A tryptophan sits on a loop of this target, a HIRAN domain-containing protein from the Terrabacteria group. Nearby are a phenylalanine, an arginine and a helix that runs from charged side chains to greasy ones. A 92-residue helical minibinder is modelled against this surface. The structures and the changes in binding all come from computation, and none is a measurement.

Target: MIPLGNDTVLPFIQVDCRGWDIFKNRARNLREAAACESLQASQGYHNSWLTLHEDKKNKYDPNAIELLVRGEAFGNAGYIAKEQTEAVRKLAELCSCKVGDLHVTIARKDFDHLKNVPLVVYGHLIVKDELVNFKQREVI

Starting binder: GLINEILDILIDMAEPPKFKKVVKKNFSKKSQKLVKRILKNLKKIKKEGSIEAAKEAIKDAKEVAKREPKYKDVQSFFARGAKKVLKLLKAQ

A model of the two together, with the target as the first chain:
């Protein structure tokens, strides 16, 4: 990746939402989030209806990352697949942000038949001025 | 607080021209009137803390969900949001 001044790069990964269908209230939360996201033309980076939350108090897996609808206001919509939580943490580290600052979109709208709902998780990577200056010194 | 956070989320969903355009194009005239009343009542709750506006918003959102099944999950979101606000207002 070649750094370019003030350019923003949007690194992303595709991961799965699991456990969304185990409880009726959780399934409803994901369906409502998906419907609202879709209605708002949710391809924009600032219309994330799902937020990620590191569920450190989870007694079964303290590394669990849960999906929340609009933060705590509307509740849990499932969990990031266990084998994919490290990739999410690495993406946050790459973007120099918290896991909860990453953006999430639901990759498939017709997910009612799926146990694993595909998500796109992405962040913002801002090119640092020091990389631009290093390149300029090489020209001299 | 949480009451204002929930209200801002609901109003931000209902107020933009994109949402109004969807409603005008796809909803019956009765449902369009109910959606306008929902937005008016959400703003009234925010301005005055009106329990009656919250109750009417819940009722109207449930009615729109029934009348407009293609948009039931969006209207369910409005109904549940208004219900959360009503519960919080009564707890004050």
């Amino acid at each position: 990746m070649i750094p370019l001044g003030n350019d923003t790069v949007l690194p992303f990964i595709q991961v799965d939402c699991r456990g969304w269908d185990i409880f009726k209230n959780r399934a409803r939360n994901l369906r409502e989030a998906a419907a609202c996201e879709s209605l708002q033309a949710s391809q924009g980076y600032h219309n994330s209806w799902l937020t990620l939350h590191e569920d450190k108090k989870n007694k079964y897996d303290p590394n669990a990352i849960e999906l929340l609808v609009r933060g705590e206001a509307f509740g849990n919509a499932g969990y990031i697949a266990k084998e994919q939580t490290e990739a999410v943490r690495k993406l946050a580290e790459l973007c120099s942000c918290k896991v909860g600052d990453l953006h999430v979109t639901i990759a498939r709208k017709d997910f009612d038949h799926l146990k694993n709902v595909p998500l796109v998780v992405y962040g913002h990577l801002i090119v640092k001025d020091e990389l631009v200056n290093f390149k300029q010194r090489e020209v001299i | 607080g949480l009451i204002n956070e929930i209200l801002d989320i609901l109003i931000d969903m209902a107020e933009p021209p994109k949402f109004k355009k969807v409603v005008k194009k796809n909803f019956s005239k009765k449902s369009q009137k109910l959606v306008k009343r929902i937005l008016k009542n959400l703003k009234k709750i925010k301005k005055e803390g009106s329990i009656e506006a919250a109750k009417e918003a819940i009722k109207d959102a449930k009615e729109v969900a029934k009348r407009e099944p293609k948009y039931k999950d969006v209207q369910s979101f409005f109904a549940r949001g208004a219900k959360k606000v009503l519960k919080l207002l009564k707890a004050q």

The binder's first helix brings Ile9 and Met13 to the site, its second Phe19 and Val22, and its fifth a row from Asp73 to Lys84. Each variant is built on, and compared with, the best design so far, called the template.

## Variant 1: positions 76 and 80

With p.Ser76Asn + p.Arg80Met, predicted affinity falls sharply. In the template, binder Ser76 hydrogen-bonds to target Glu32, while binder Arg80 forms a salt bridge with that glutamate and a hydrogen bond to target Asn29. Methionine can do neither of arginine's jobs, which may be why the model finds no convincing placement.

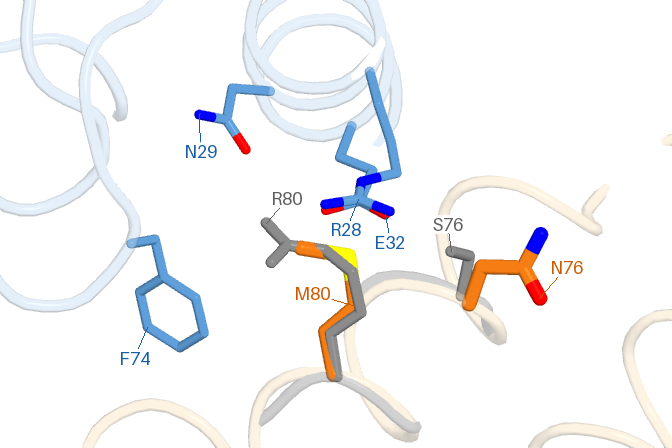
Ser76Asn and Arg80Met, overlaid on the template's pose near target Arg28, Asn29 and Glu32, with old side chains gray, new ones orange and target residues blue. Only one of the repeated predictions is pictured each time, with dashes for its possible hydrogen bonds; the text goes by what most predictions agree on, which may be fewer bonds.

## Variant 2: positions 10 and 80

The pair p.Leu10Phe + p.Arg80Tyr makes a far poorer predicted binder, with no reliable pose. Binder Leu10 only grazes target Phe74, so suspicion falls on position 80, where tyrosine has no positive charge to offer target Glu32.

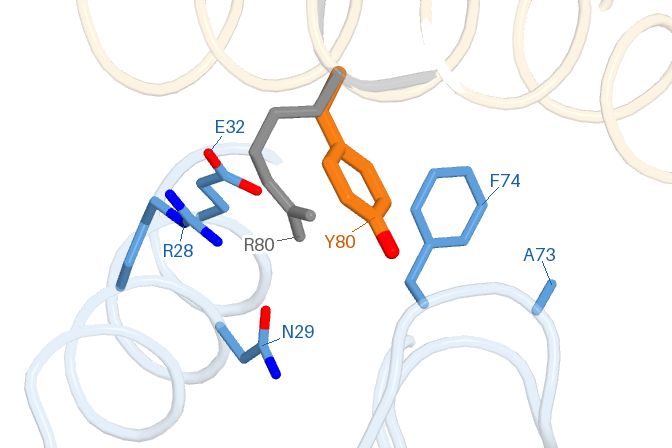
Arg80Tyr, overlaid on the template's pose near target Arg28, Asn29 and Glu32.

## Variant 3: positions 9, 13, 73 and 74

Together, p.Ile9Leu + p.Met13Ser + p.Asp73Lys + p.Val74Thr are expected to hurt badly. The template's Ile9 rests on target Arg70 and Phe74, and its Met13 reaches target Cys36, Leu39, Gln40 and Trp49. Small, polar serine would leave much of that patch uncovered, but the docking is uncertain and any of the four could contribute.

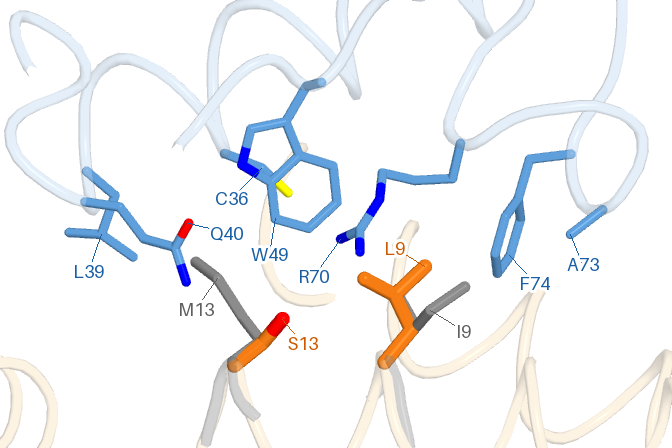
Ile9Leu and Met13Ser, overlaid on the template's pose near target Cys36, Trp49, Arg70 and Phe74.

## Variant 4: positions 48 and 74

Computed binding goes down steeply with p.Glu48Thr + p.Val74Thr, and no dependable pose emerges. Binder Glu48 has no lasting contact with the target, whereas binder Val74 nestles against target Ala35, Cys36 and Leu39. Threonine keeps valine's shape but trades a methyl for a hydroxyl, probably a poor exchange on such a nonpolar surface.

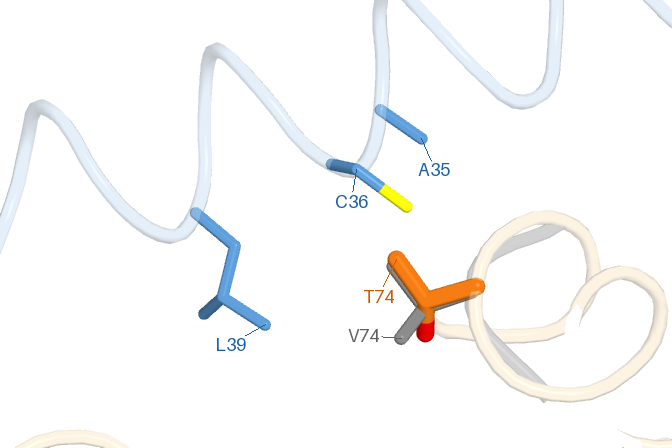
Val74Thr beside target Ala35, Cys36 and Leu39.

## Variant 5: positions 13, 76, 77 and 80

A binder carrying p.Met13Thr + p.Ser76Lys + p.Phe77Leu + p.Arg80Asp is much less likely to bind, by the model. The template's Phe77 spans target Glu32, Cys36, Trp49 and Phe74, a space leucine would fill less fully. Aspartate at 80 would also face target Glu32 with a like charge. With no trustworthy pose, the causes cannot be separated.

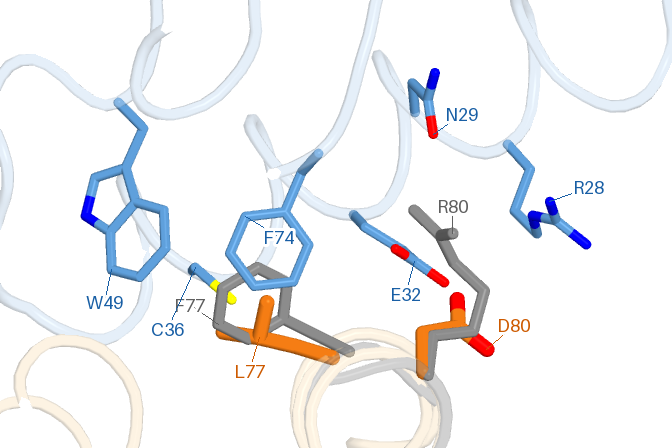
Phe77Leu and Arg80Asp, overlaid on the template's pose near target Glu32, Cys36, Trp49 and Phe74.

## Variant 6: positions 6 and 80

Under p.Ile6Val + p.Arg80Met, predicted affinity falls a long way and the binder finds no settled position. Its Ile6 merely brushes target Ala73 and Phe74. Methionine at 80 has now fared badly alongside two different substitutions, suggesting that arginine's polar tip matters despite the like charge of target Arg28 nearby.

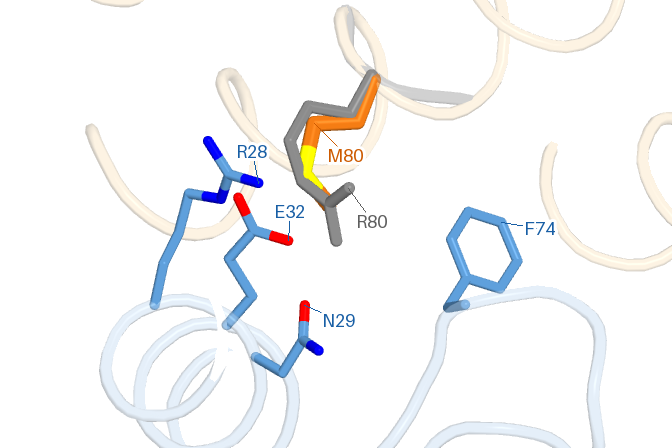
Arg80Met, overlaid on the template's pose near target Arg28, Asn29 and Glu32.

## Variant 7: positions 73 and 74

The combination p.Asp73Lys + p.Val74Thr is a much poorer predicted binder, without a credible pose. Binder Asp73 lies against target Arg31, so lysine would bring two positive charges together. Threonine again puts a hydroxyl where the template meets target Ala35, Cys36 and Leu39. Either could be costly.

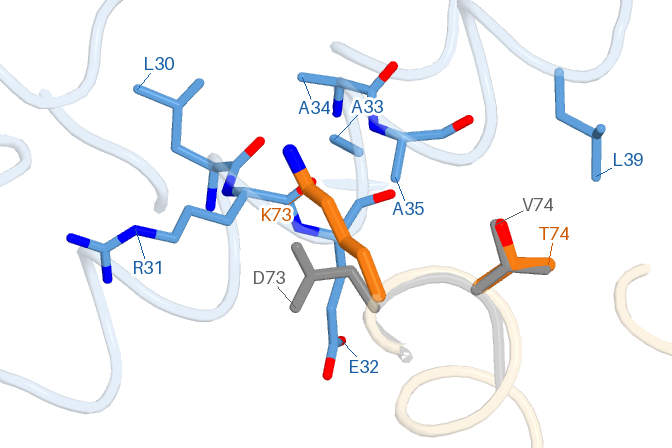
Asp73Lys and Val74Thr, overlaid on the template's pose near target Arg31, Ala35 and Leu39.

## Variant 8: positions 12 and 13

With p.Asp12Glu + p.Met13Leu, predicted affinity rises. Binder Asp12 makes no steady contact, but glutamate, one carbon longer, forms a salt bridge with target Arg70. Binder Leu13 keeps methionine's contacts with target Cys36, Gln40 and Trp49 while giving up Leu39. The new bridge is the likelier source of the gain, and both substitutions enter the template.

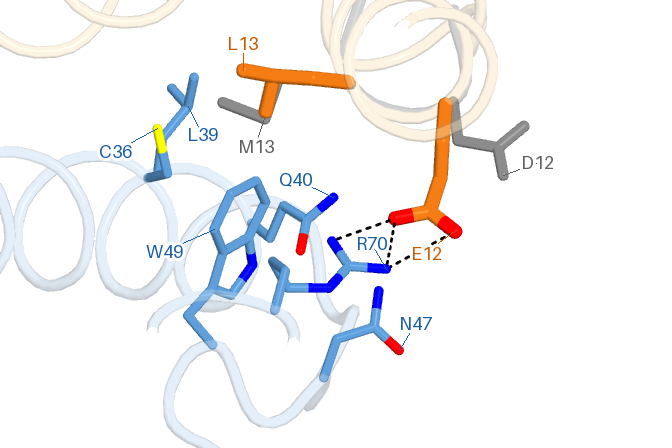
Asp12Glu and Met13Leu among target Cys36, Gln40, Trp49 and Arg70.

## Variant 9: positions 9, 12, 22 and 57

The set p.Ile9Pro + p.Glu12Ser + p.Val22Phe + p.Ala57Val is expected to hurt. Binder Ser12 loses the bridge to target Arg70 and only skims the surface. Proline at 9, an awkward residue in a helix, lets go of target Phe74. Binder Phe22 keeps target Leu39 but drops Gln43, and position 57 stays out of the interface. These losses may add up.

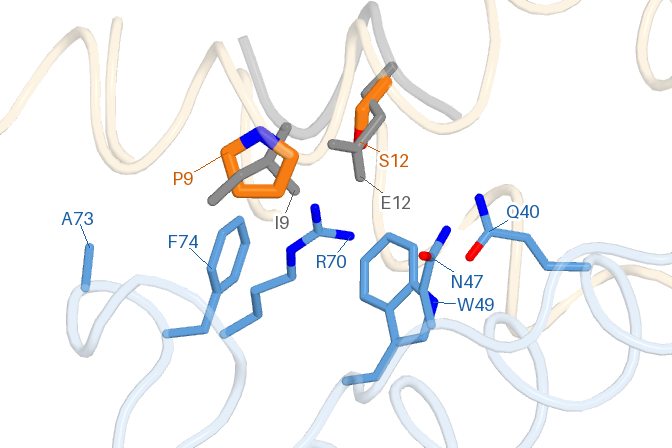
Ile9Pro and Glu12Ser near target Trp49, Arg70 and Phe74.

## Variant 10: positions 12, 13, 74 and 77

Computed binding goes down heavily for p.Glu12His + p.Leu13Arg + p.Val74Ile + p.Phe77Leu, which the model cannot dock with confidence. The binder gives up its acidic partner for target Arg70, puts a charge where leucine met target Cys36 and Trp49, and loses the ring at 77. Any of these could mask the effect of isoleucine at 74.

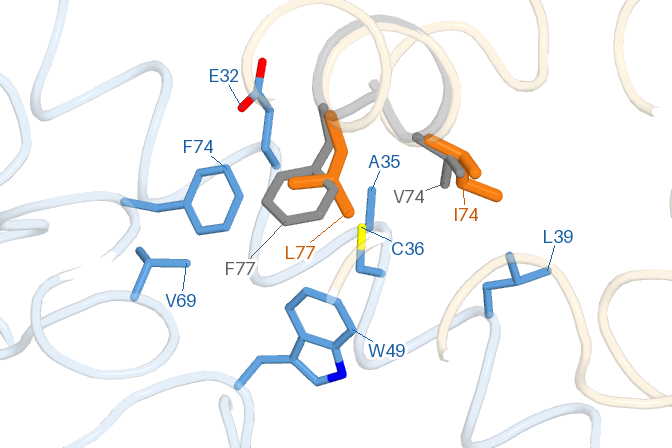
Val74Ile and Phe77Leu, overlaid on the template's pose near target Ala35, Cys36, Leu39 and Trp49.

## Variant 11: positions 13 and 18

The pair p.Leu13Ile + p.Lys18Glu gives a better predicted binder. Binder Ile13 stays on target Cys36 and Trp49 but leaves Gln40, which now hydrogen-bonds to binder Glu12. At 18, lysine's hydrogen bond to the backbone of target Gln43 gives way to one from glutamate to target Tyr45, with packing against both residues. The new polar contacts may explain the gain, and this becomes the template.

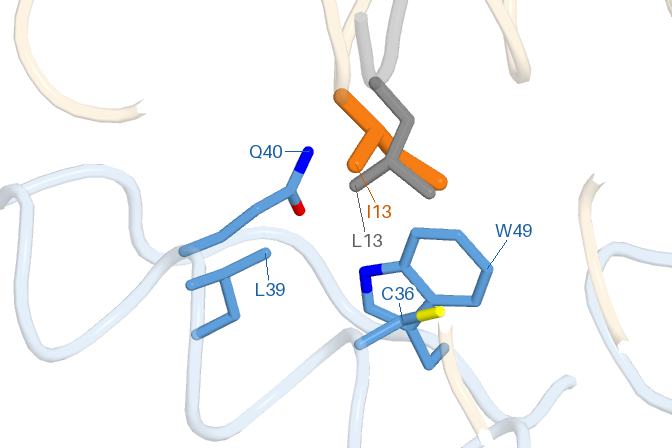
Leu13Ile beside target Cys36, Leu39, Gln40 and Trp49.

## Variant 12: positions 18 and 73

Introducing p.Glu18Tyr + p.Asp73Gln makes the design less likely to bind, by the model. Binder Tyr18 hydrogen-bonds to target Gln40 instead of Tyr45, and binder Glu12 loses its hydrogen bonds to target Gln40 and Asn47. Position 73 moves from target Arg31 to Ala35. Fresh packing by binder Val22 apparently does not make up for these changes.

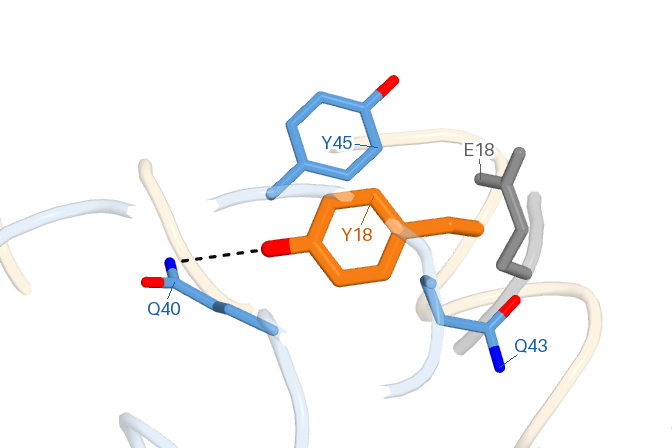
Glu18Tyr among target Gln40, Gln43 and Tyr45.

## Variant 13: positions 12 and 19

Predicted affinity falls markedly with p.Glu12Tyr + p.Phe19Ile. Binder Tyr12 retains the hydrogen bond to target Asn47, but neither the one to Gln40 nor the salt bridge with Arg70. Binder Ile19 still touches target Leu39 and adds Gln43, so the missing carboxylate looks like the larger problem.

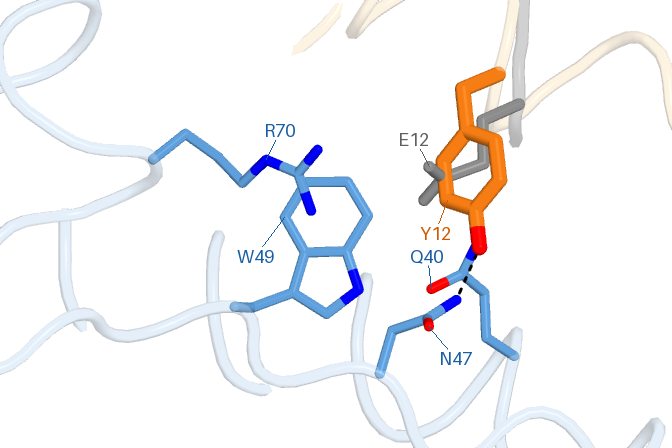
Glu12Tyr among target Gln40, Asn47, Trp49 and Arg70.

## Variant 14: positions 12 and 80

The substitutions p.Glu12Asn + p.Arg80Gln are expected to hurt greatly, and the pose becomes unreliable. Both replace a charged binder side chain with a neutral amide. Amides can hydrogen-bond, but cannot recreate the salt bridges to target Arg70 and Glu32.

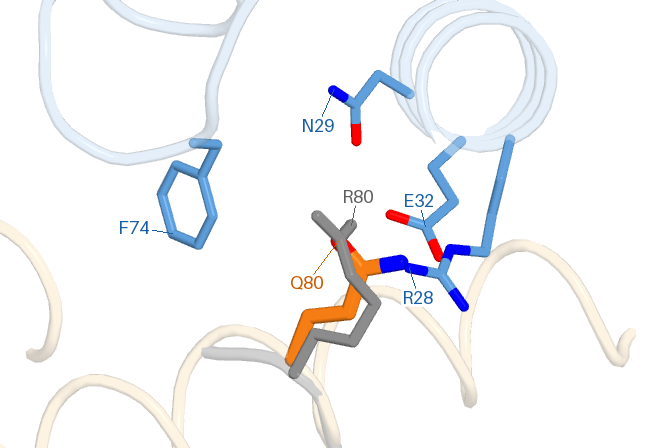
Arg80Gln, overlaid on the template's pose near target Arg28, Asn29 and Glu32.

## Variant 15: positions 13 and 18

With p.Ile13His + p.Glu18Phe, the design is a far poorer predicted binder and has no clear docking. Histidine brings a polar ring to target Cys36 and Trp49, where every template has had a nonpolar chain. Phenylalanine cannot keep glutamate's hydrogen bond to target Tyr45. Both may play a part.

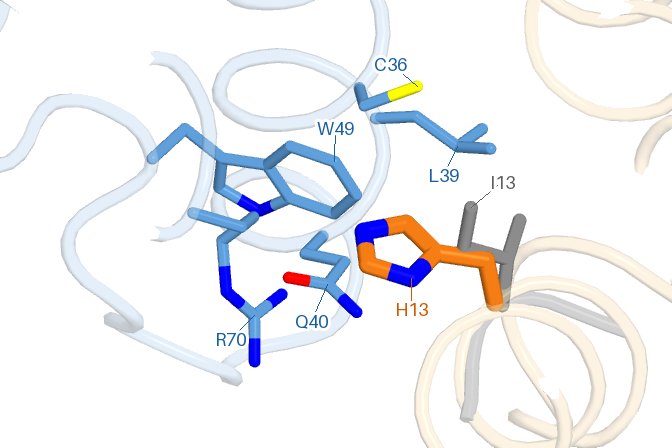
Ile13His, overlaid on the template's pose near target Cys36, Gln40 and Trp49.

## Variant 16: positions 12 and 76

For p.Glu12Ser + p.Ser76Ala, computed binding goes down by a wide margin, leaving no firm pose. Serine at 12 has no charge for target Arg70, and alanine at 76 has no hydroxyl for target Glu32. Serine at 12 cost less in variant 9, on an earlier template, hinting that binder Ser76 contributes too.

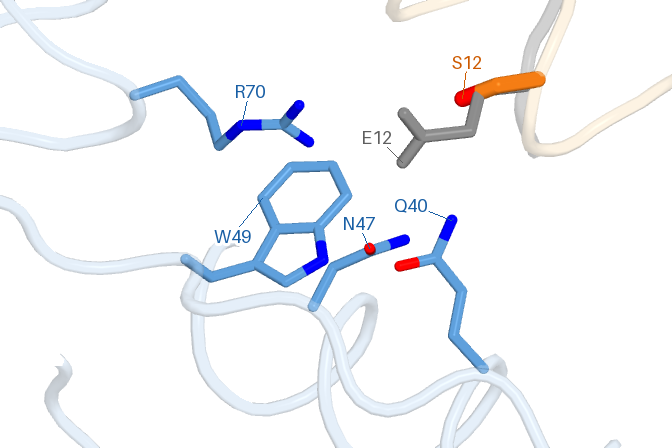
Glu12Ser, overlaid on the template's pose near target Gln40, Asn47 and Arg70.

## Variant 17: positions 13, 16, 19 and 26

The set p.Ile13Leu + p.Pro16Tyr + p.Phe19Tyr + p.Asn26Glu is expected to help. Binder Pro16, in a loop, touches target Tyr45, whereas tyrosine there lies against target Leu39, Gln40 and Trp49 and hydrogen-bonds to the tryptophan. Positions 13 and 19 keep their partners, and 26 has none. Binder Glu18 shifts to target Leu39, Glu12 releases target Gln40, and Ile9 leaves target Trp49. Tyr16 plausibly outweighs those losses, though it is never tried alone. All four substitutions join the template.

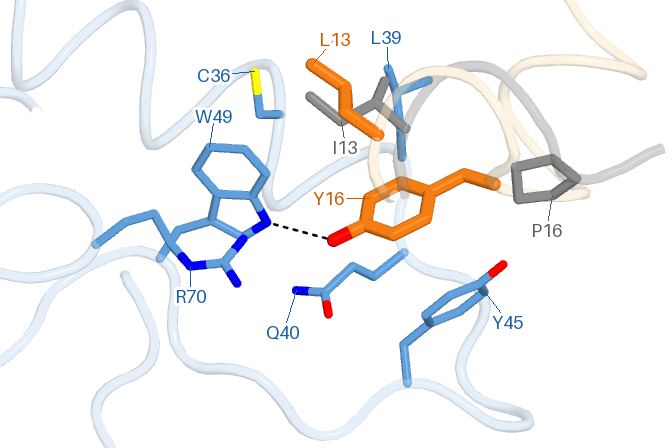
Pro16Tyr and Ile13Leu among target Cys36, Leu39, Gln40, Tyr45 and Trp49.

## Variant 18: positions 12 and 18

Adding p.Glu12Ala + p.Glu18Lys leaves the design far less likely to bind, by the model. Alanine at 12 loses both the salt bridge to target Arg70 and the hydrogen bond to Asn47. Binder Lys18 stays on target Leu39 and gains a hydrogen bond to the backbone of target Ser38, so position 12 is the likelier cause.

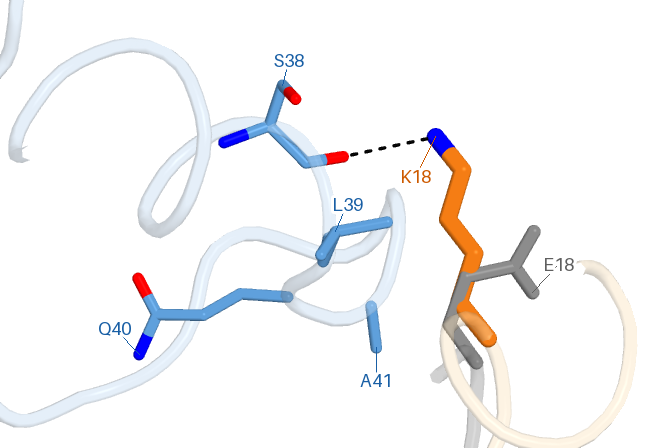
Glu18Lys beside target Ser38, Leu39, Gln40 and Ala41.

## What the target wants

The best design is variant 17, a far better predicted binder than the start, with a confidently modelled interface. It carries p.Asp12Glu + p.Met13Leu + p.Pro16Tyr + p.Lys18Glu + p.Phe19Tyr + p.Asn26Glu.

Final binder: GLINEILDILIELAEYPEYKKVVKKEFSKKSQKLVKRILKNLKKIKKEGSIEAAKEAIKDAKEVAKREPKYKDVQSFFARGAKKVLKLLKAQ

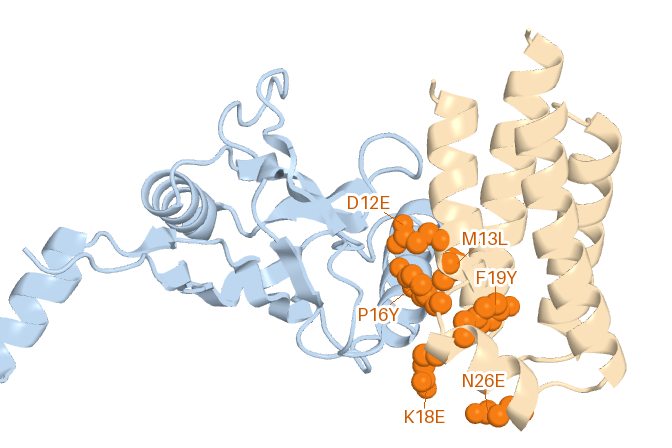
The final complex, with the target pale blue, the binder pale orange and side chains that differ from the start as orange spheres.

The predictions favor a nonpolar centre flanked by charge pairs. In the centre, binder position 13 suits leucine or isoleucine against target Cys36 and Trp49. Binder Phe77 covers those residues and target Phe74, which binder Ile9 also meets. Binder Val74 and an aromatic ring at 19 rest on target Leu39, while tyrosine at 16 offers target Trp49 both packing and a hydrogen bond.

On the flanks, the model favors glutamate at binder position 12 for target Arg70 and Asn47, and arginine at 80, supported by Ser76, for target Glu32. Binder Asp73 stays beside target Arg31, while position 18 changes partners and gives a less clear preference.

Because substitutions always come in groups, these preferences are inferences. The predictions argue most consistently against removing the charge at binder position 12 or 80, and against polar side chains at 13 or 74.